Side-chain replacements in a minibinder against a DUF4440 protein

The target was a bacterial DUF4440 domain-containing protein. Its site comprised a terminal strand, a neighbouring helix bearing nonpolar side chains, and surrounding aromatic residues and polar loops.

Target sequence: MKPDFDKAVQAHLDSITNRDIDAFKANLTRNDTLYTIVQNGHAFTTPTELIDIHEQWFKDPNWIWEGEVAHKVVGEDMAIALIKYQYRAKAEDEPFSTWLLYVFQLEDGNWRIVHDQNTALDFVAFARSAGIEIK

Starting binder, 83 residues: RRKLLELEYRKGEIQVIVDVYEQDGKVRALVVKADLEAASLAEKERIAAILRAVLRLFVKYFSGNPFPKVEVDLVGNNLVIRI

Predicted complex (target, then binder):
């Protein structure tokens, strides 16, 4: 019987919102390769690298992160979830919102993440929409 | 030091100019001008929050640090930037 994909995705989103590094780790592939593309286009290639950046990030108590599944495609042993999230580095900040893609693989009866891709940001467009001129 | 860019907020008599530069491999920011006397407290706080968000995104973009520590605080009619 296949595990519930909706629950697996929500557990991962909750792990970020709640700064639960152990829950976050539990959702990742046990294989050696997991590509992560962060907002500036840098790539990490291992689960360890992804864990390390989140472990440091989760120590900061100030930010607020809220993710929502916008789209999903669930196959036999692979699935994708497109997440729209909102992020504030501090509660009083203007929220930043963009797309995040997770690719899951069915491993030993569990949906586990094998790819994590943020949208590369057009910093100039963001600044201008907030009323900042850049020279 | 190497200049990276200049940020400007301007609305009527309200103006803030921030120079963003690199020194010793690190991003730094200097408030060159902060004419905030005509702004309400709410508007001043919004300007600080906007600059904080923009600077955090730029530092993330430039440095590859996905979680940069950038603070912009309002102190009276002045802005204090810490990166």
């Amino acid at each position: 019987m296949k595990p519930d994909f909706d629950k697996a995705v929500q557990a991962h989103l909750d792990s970020i919102t709640n700064r639960d590094i152990d829950a976050f780790k539990a959702n990742l592939t046990r294989n050696d390769t997991l590509y992560t593309i962060v907002q500036n286009g840098h790539a990490f290639t291992t689960p360890t690298e992804l864990i390390d950046i989140h472990e440091q990030w989760f120590k900061d108590p100030n930010w607020i992160w809220e993710g929502e599944v916008a789209h999903k495609v669930v196959g036999e042993d692979m699935a994708i979830a497109l997440i729209k999230y909102q992020y504030r580095a501090k509660a009083e900040d203007e929220p930043f919102s963009t797309w995040l893609l997770y690719v899951f693989q069915l491993e030993d009866g569990n949906w586990r993440i094998v790819h994590d891709q943020n949208t590369a940001l057009d910093f100039v467009a963001f600044a201008r929409s907030a009323g900042i001129e850049i020279k | 030091r190497r200049k990276l860019l200049e940020l400007e907020y301007r609305k009527g008599e309200i103006q803030v100019i921030v120079d963003v530069y690199e020194q010793d491999g690190k991003v730094r920011a200097l408030v060159v001008k902060a004419d905030l006397e005509a702004a309400s407290l709410a508007e001043k706080e919004r300007i600080a929050a906007i600059l904080r968000a923009v600077l955090r995104l730029f530092v993330k973009y430039f440095s590859g640090n996905p979680f940069p520590k950038v603070e912009v605080d309002l102190v009276g009619n002045n802005l204090v930037i810490r990166i």

All structures and effects on binding described here were computed, and none came from an experiment. Each round was compared with the parent sequence, the best design up to that point. Replaced residues belong to the binder, and their contact partners to the target.

1. The first round combined L57I and F67L. L57, in the binder's first helix, lay against target L121 and F126, and loop residue F67 against I53 and W57. The predicted call was worse. The complex could not be modelled reliably, so a need for particular nonpolar shapes remained an inference.

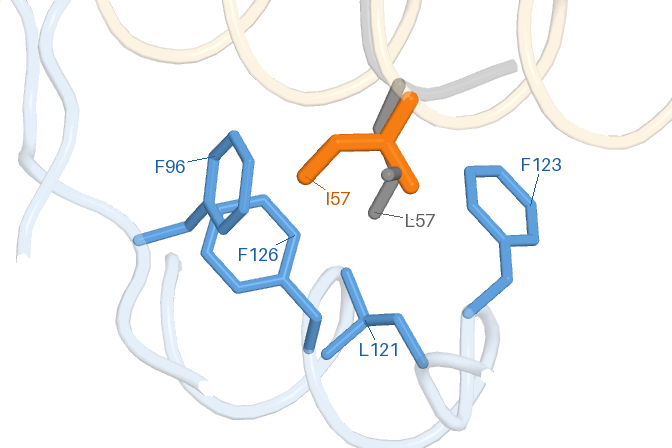
L57I near target F96, L121, F123 and F126, with the old side chain gray, the new one orange and target residues blue. Dashes in these pictures mark polar contacts in a single prediction; the description keeps to bonds found in a majority of the models.

2. I50K and R56Y altered the helix, where I50 touched target A130 and I132, and R56 touched A89 and formed a salt bridge with D93. In this variant, predicted recognition was far better, and it became the parent sequence. K50 hydrogen-bonded to the A130 backbone, while Y56 rested on Y87 and F96 and hydrogen-bonded to Y87. Aromatic packing and the new hydrogen bonds could both have helped.

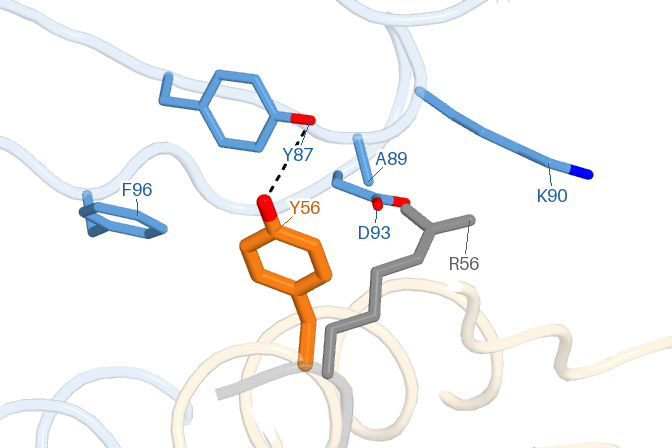
R56Y among target Y87, A89, K90, D93 and F96.

3. S63Q and K69Y changed helix and loop residues that grazed target N40 and D60, respectively. The predicted advantage went to the parent sequence. Neither new side chain found a steady partner, and binder Y61 lost its A120 contact and its hydrogen bond to L121, suggesting an indirect cost.

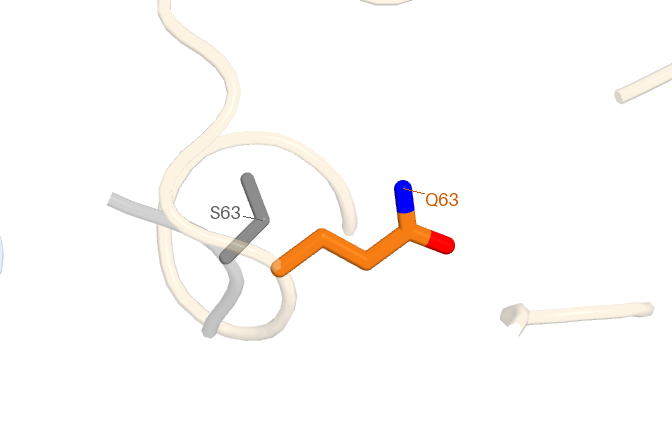
S63Q, with no target residue near enough to draw.

4. K50I and F58I replaced the lysine bonded to target A130 and a helix phenylalanine resting on F123. Predicted binding went down. I50 touched I132 and I58 still reached F123, but losing the hydrogen bond, the aromatic ring or both probably mattered.

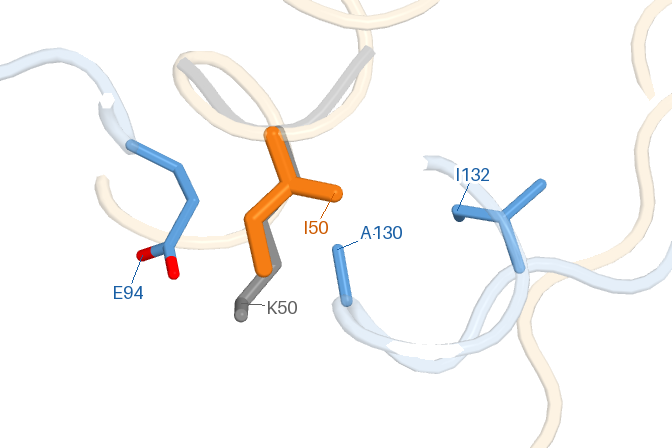
K50I beside target E94, A130 and I132.

5. A49G accompanied F58V in the helix, where A49 touched target E92 and D93, and F58 touched F123. The computed verdict was worse. G49 only brushed that acidic loop, while V58 stayed on F123. Glycine may have loosened the helix, and valine offered less packing surface.

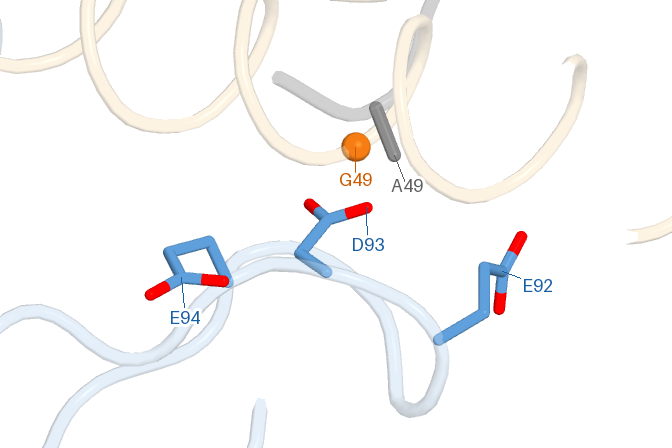
A49G beside target E92, D93 and E94.

6. L5E and L7K altered the first strand, where L5 contacted target F123 and I134, and L7 contacted I132. Predicted recognition was far poorer. No dependable bound arrangement emerged, plausibly because charged groups are costly to bury against nonpolar residues.

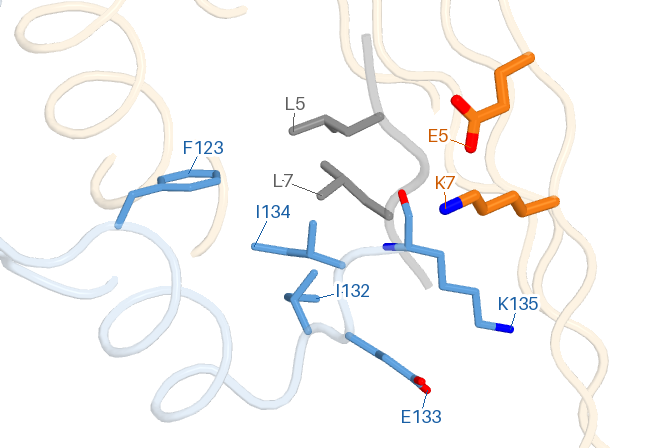
L5E and L7K, overlaid on the parent's pose, with target F123, I132 and I134.

7. K60S was paired with P66S. Helix residue K60 lay along target Q39 and F96, and loop residue P66 against V38 and F44. The prediction favored the parent sequence. S60 scarcely reached Q39 and N40, and S66 retained only V38, so the serines probably covered too little surface.

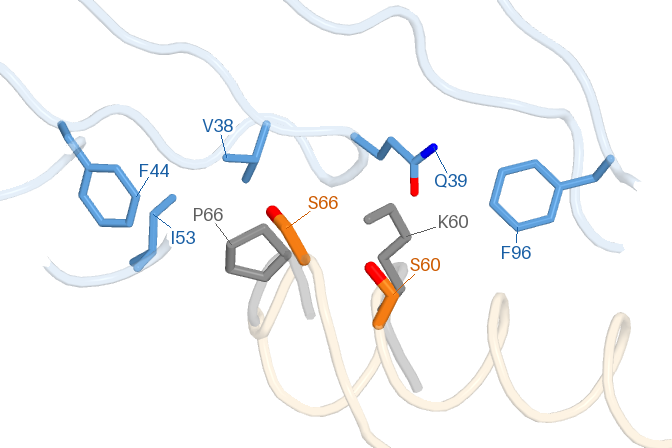
P66S and K60S with target V38, Q39, F44, I53 and F96.

8. L7Y and E8D changed adjacent strand residues. L7 touched target I132, while E8 paired its backbone with E133 and its charge with K135. Predicted binding fell sharply. Yet Y7 touched I132 and I134, and D8 kept the glutamate's interactions. These contacts did not explain the drop, although packing lost at binder V54 and Y61 suggested a shifted fit.

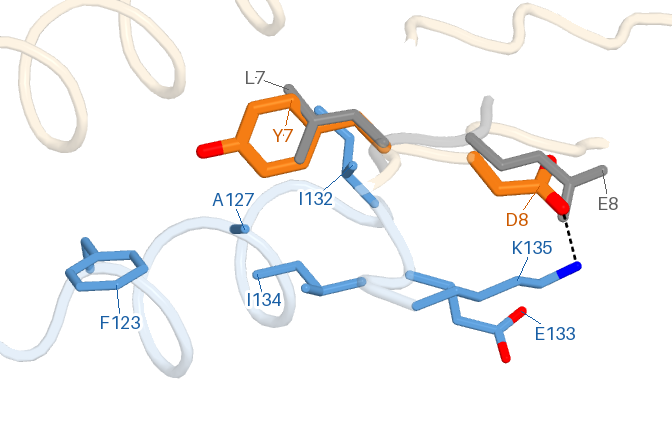
E8D and L7Y with target I132, E133, I134 and K135.

9. L7K and L57G replaced the strand leucine on target I132 and the helix leucine among F96, L121, F123 and F126. The predicted call was far worse. The binder could not be placed with confidence, probably because nonpolar packing had been removed in two places.

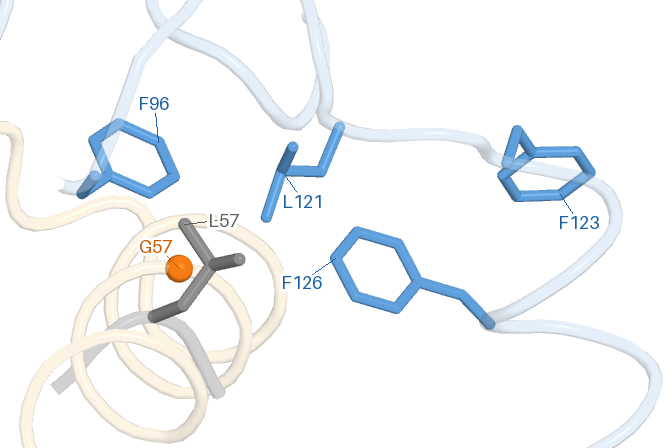
L57G among target F96, L121, F123 and F126.

10. R52L came with G64N. Helix residue R52 formed salt bridges with target E92 and D93, while loop residue G64 skimmed V38 and N40. Predicted recognition was far poorer, with no reliable model of the complex. Leucine could not pair with the acids, and asparagine may have strained the loop.

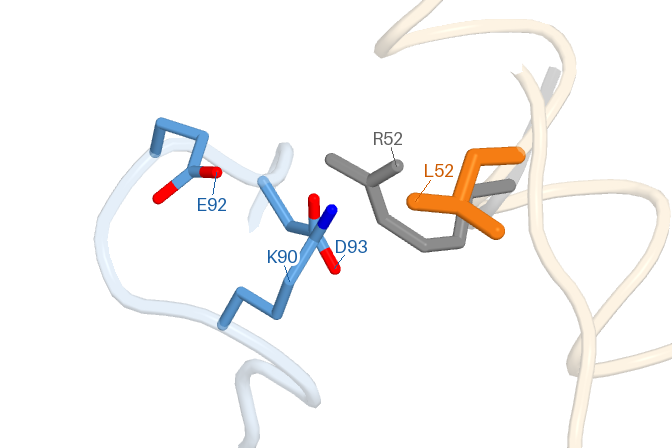
R52L beside target K90, E92 and D93.

11. L5S and E71K replaced the leucine on target F123 and I134 and a fourth-strand glutamate paired with K90. The parent sequence held the predicted advantage. S5 hydrogen-bonded to the K135 backbone, and K71 had no lasting partner. The new bond apparently did not repay the lost packing and charge pairing.

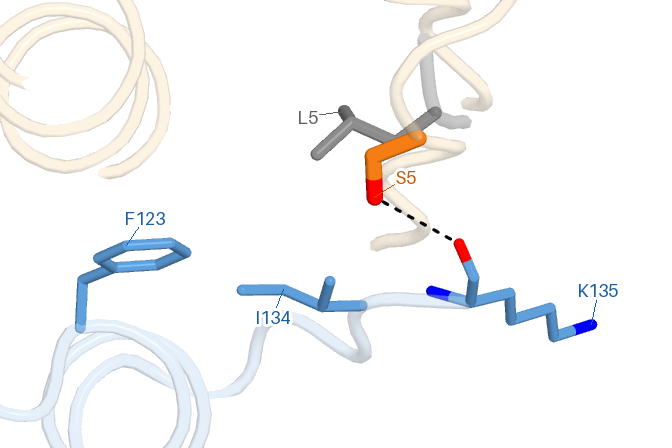
L5S near target F123, I134 and K135.

12. F58Y and K69Y changed the ring on target F123 and the lysine grazing D60. Predicted binding stayed about level, and the parent sequence was retained. Y58 kept F123, Y69 made no steady contact, and binder F62 gained L121 and F123. Retaining a ring at position 58 may explain the contrast with rounds 4 and 5, though the accompanying replacements differed.

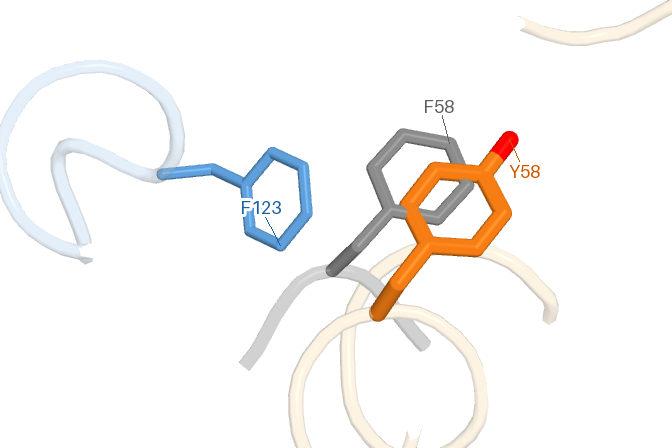
F58Y beside target F123.

13. V54K was combined with F67Y. Helix residue V54 sat among target F123, F126, A127 and I132, and F67 against I53, H54 and W57. The computed verdict was far worse, and no trustworthy pose resulted. Burying lysine was a likely penalty, but the added hydroxyl could also have interfered.

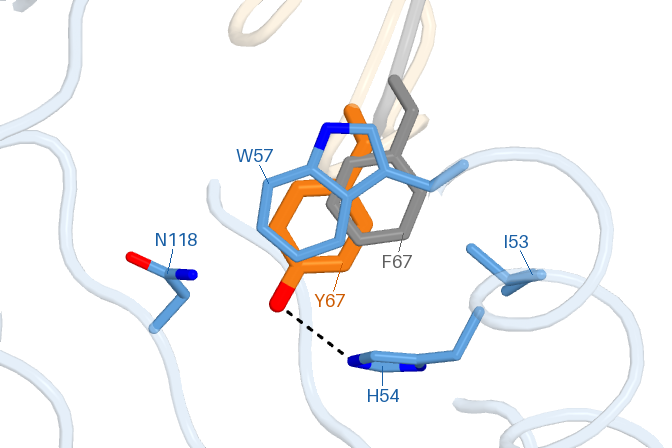
F67Y with target I53, H54, W57 and N118.

14. Y56A and E71R replaced the tyrosine on target Y87 and F96 and the glutamate paired with K90. Predicted recognition was far poorer. Neither new residue held a contact, presumably because alanine was too short and arginine faced a like charge.

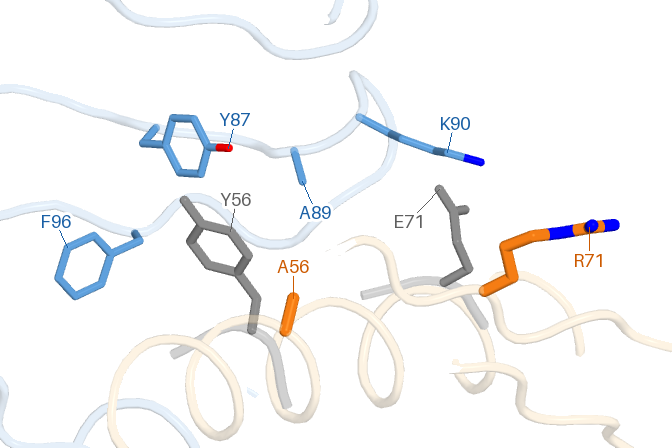
Y56A and E71R with target Y87, A89, K90 and F96.

15. A49N and G64S enlarged the alanine touching target E92 and D93 and the glycine near V38 and N40. The predicted advantage lay with the parent sequence. N49 kept only E92, and S64 had no stable partner. Binder P66 lost V38 and binder F67 lost H54, suggesting a displaced loop.

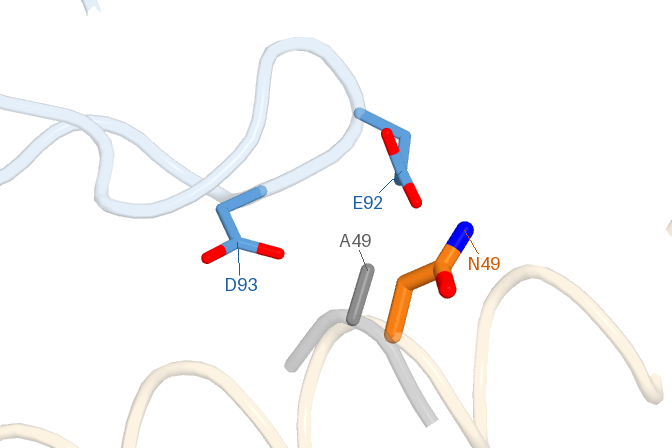
A49N beside target E92 and D93.

16. A49G and P66F changed the alanine on target E92 and D93 and the proline on V38 and F44. Predicted binding stayed roughly put, so neither was carried forward. G49 only grazed D93, while F66 spread across T36, V38, I53 and H54. The replacements may each have been neutral, or may have offset one another.

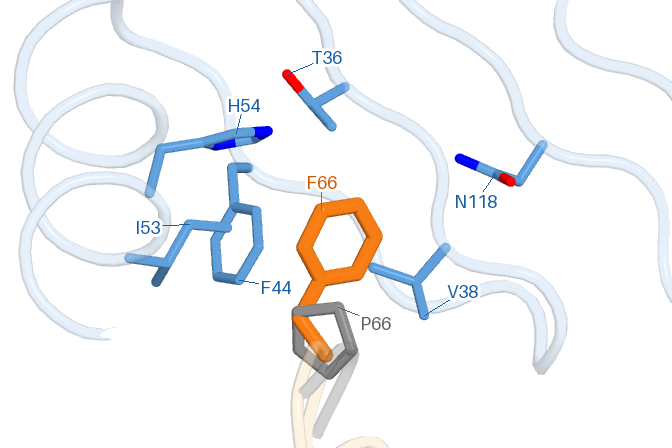
P66F with target T36, V38, F44, I53 and H54.

17. E6Y was paired with Y61W. Strand residue E6 lay against target K135, bonded backbone to backbone. Helix residue Y61 touched Q39, A120, L121 and F123 and hydrogen-bonded to N40 and L121. The predicted call was better, and both replacements were kept. Y6 preserved the K135 interactions, while W61 kept the backbone bond to N40 and packed there, giving up its other partners. The contacts did not clearly explain the gain.

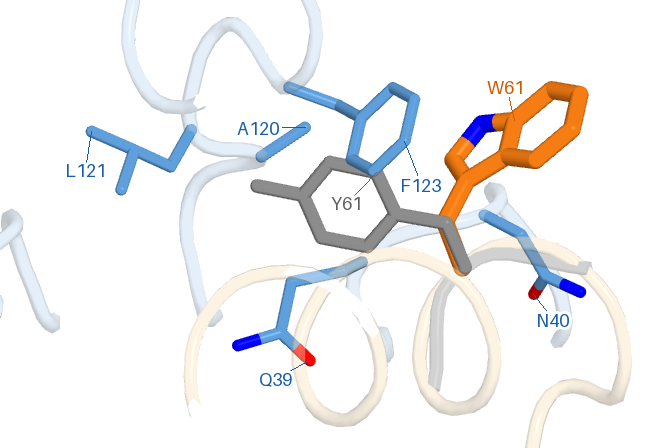
Y61W with target Q39, N40, A120, L121 and F123.

The best design came from round 17 and carried E6Y, I50K, R56Y and Y61W. It was predicted to bind far better than the start, with a confidently modelled interface.

Final sequence: RRKLLYLEYRKGEIQVIVDVYEQDGKVRALVVKADLEAASLAEKERIAAKLRAVLYLFVKWFSGNPFPKVEVDLVGNNLVIRI

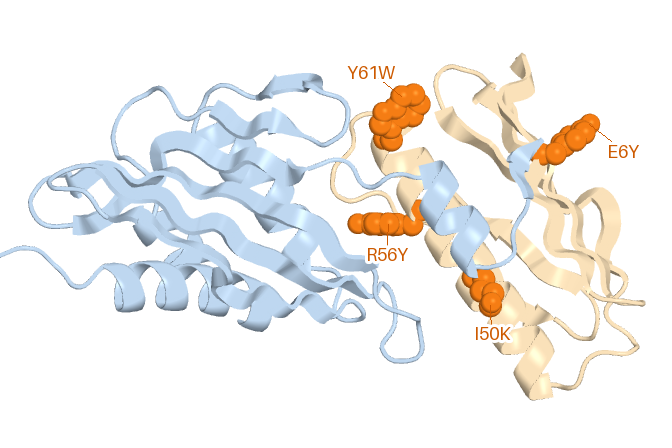
The final complex, with the target pale blue, the binder pale orange and side chains differing from the start as orange spheres.

Because replacements came in pairs, preferences at single positions remained inferences. The predictions favored a nonpolar core of binder L5, L7, V54 and L57, with an aromatic ring at 58, covering the target surface around F123, F126, I132 and I134. Binder positions 6 and 8 paired their backbones with the target's terminal strand, and binder F67 covered target I53, H54 and W57.

Around that core, the predictions favored tyrosine at 56 against target Y87 and F96, lysine at 50 for the A130 backbone, and the binder's Y6 and W61 together. They also favored keeping binder R52 opposite target D93, an acid near target K90, and binder A49, K60 and G64. The changes to avoid were charged or polar groups in the core, shortened packing side chains, and positive charge at binder position 71.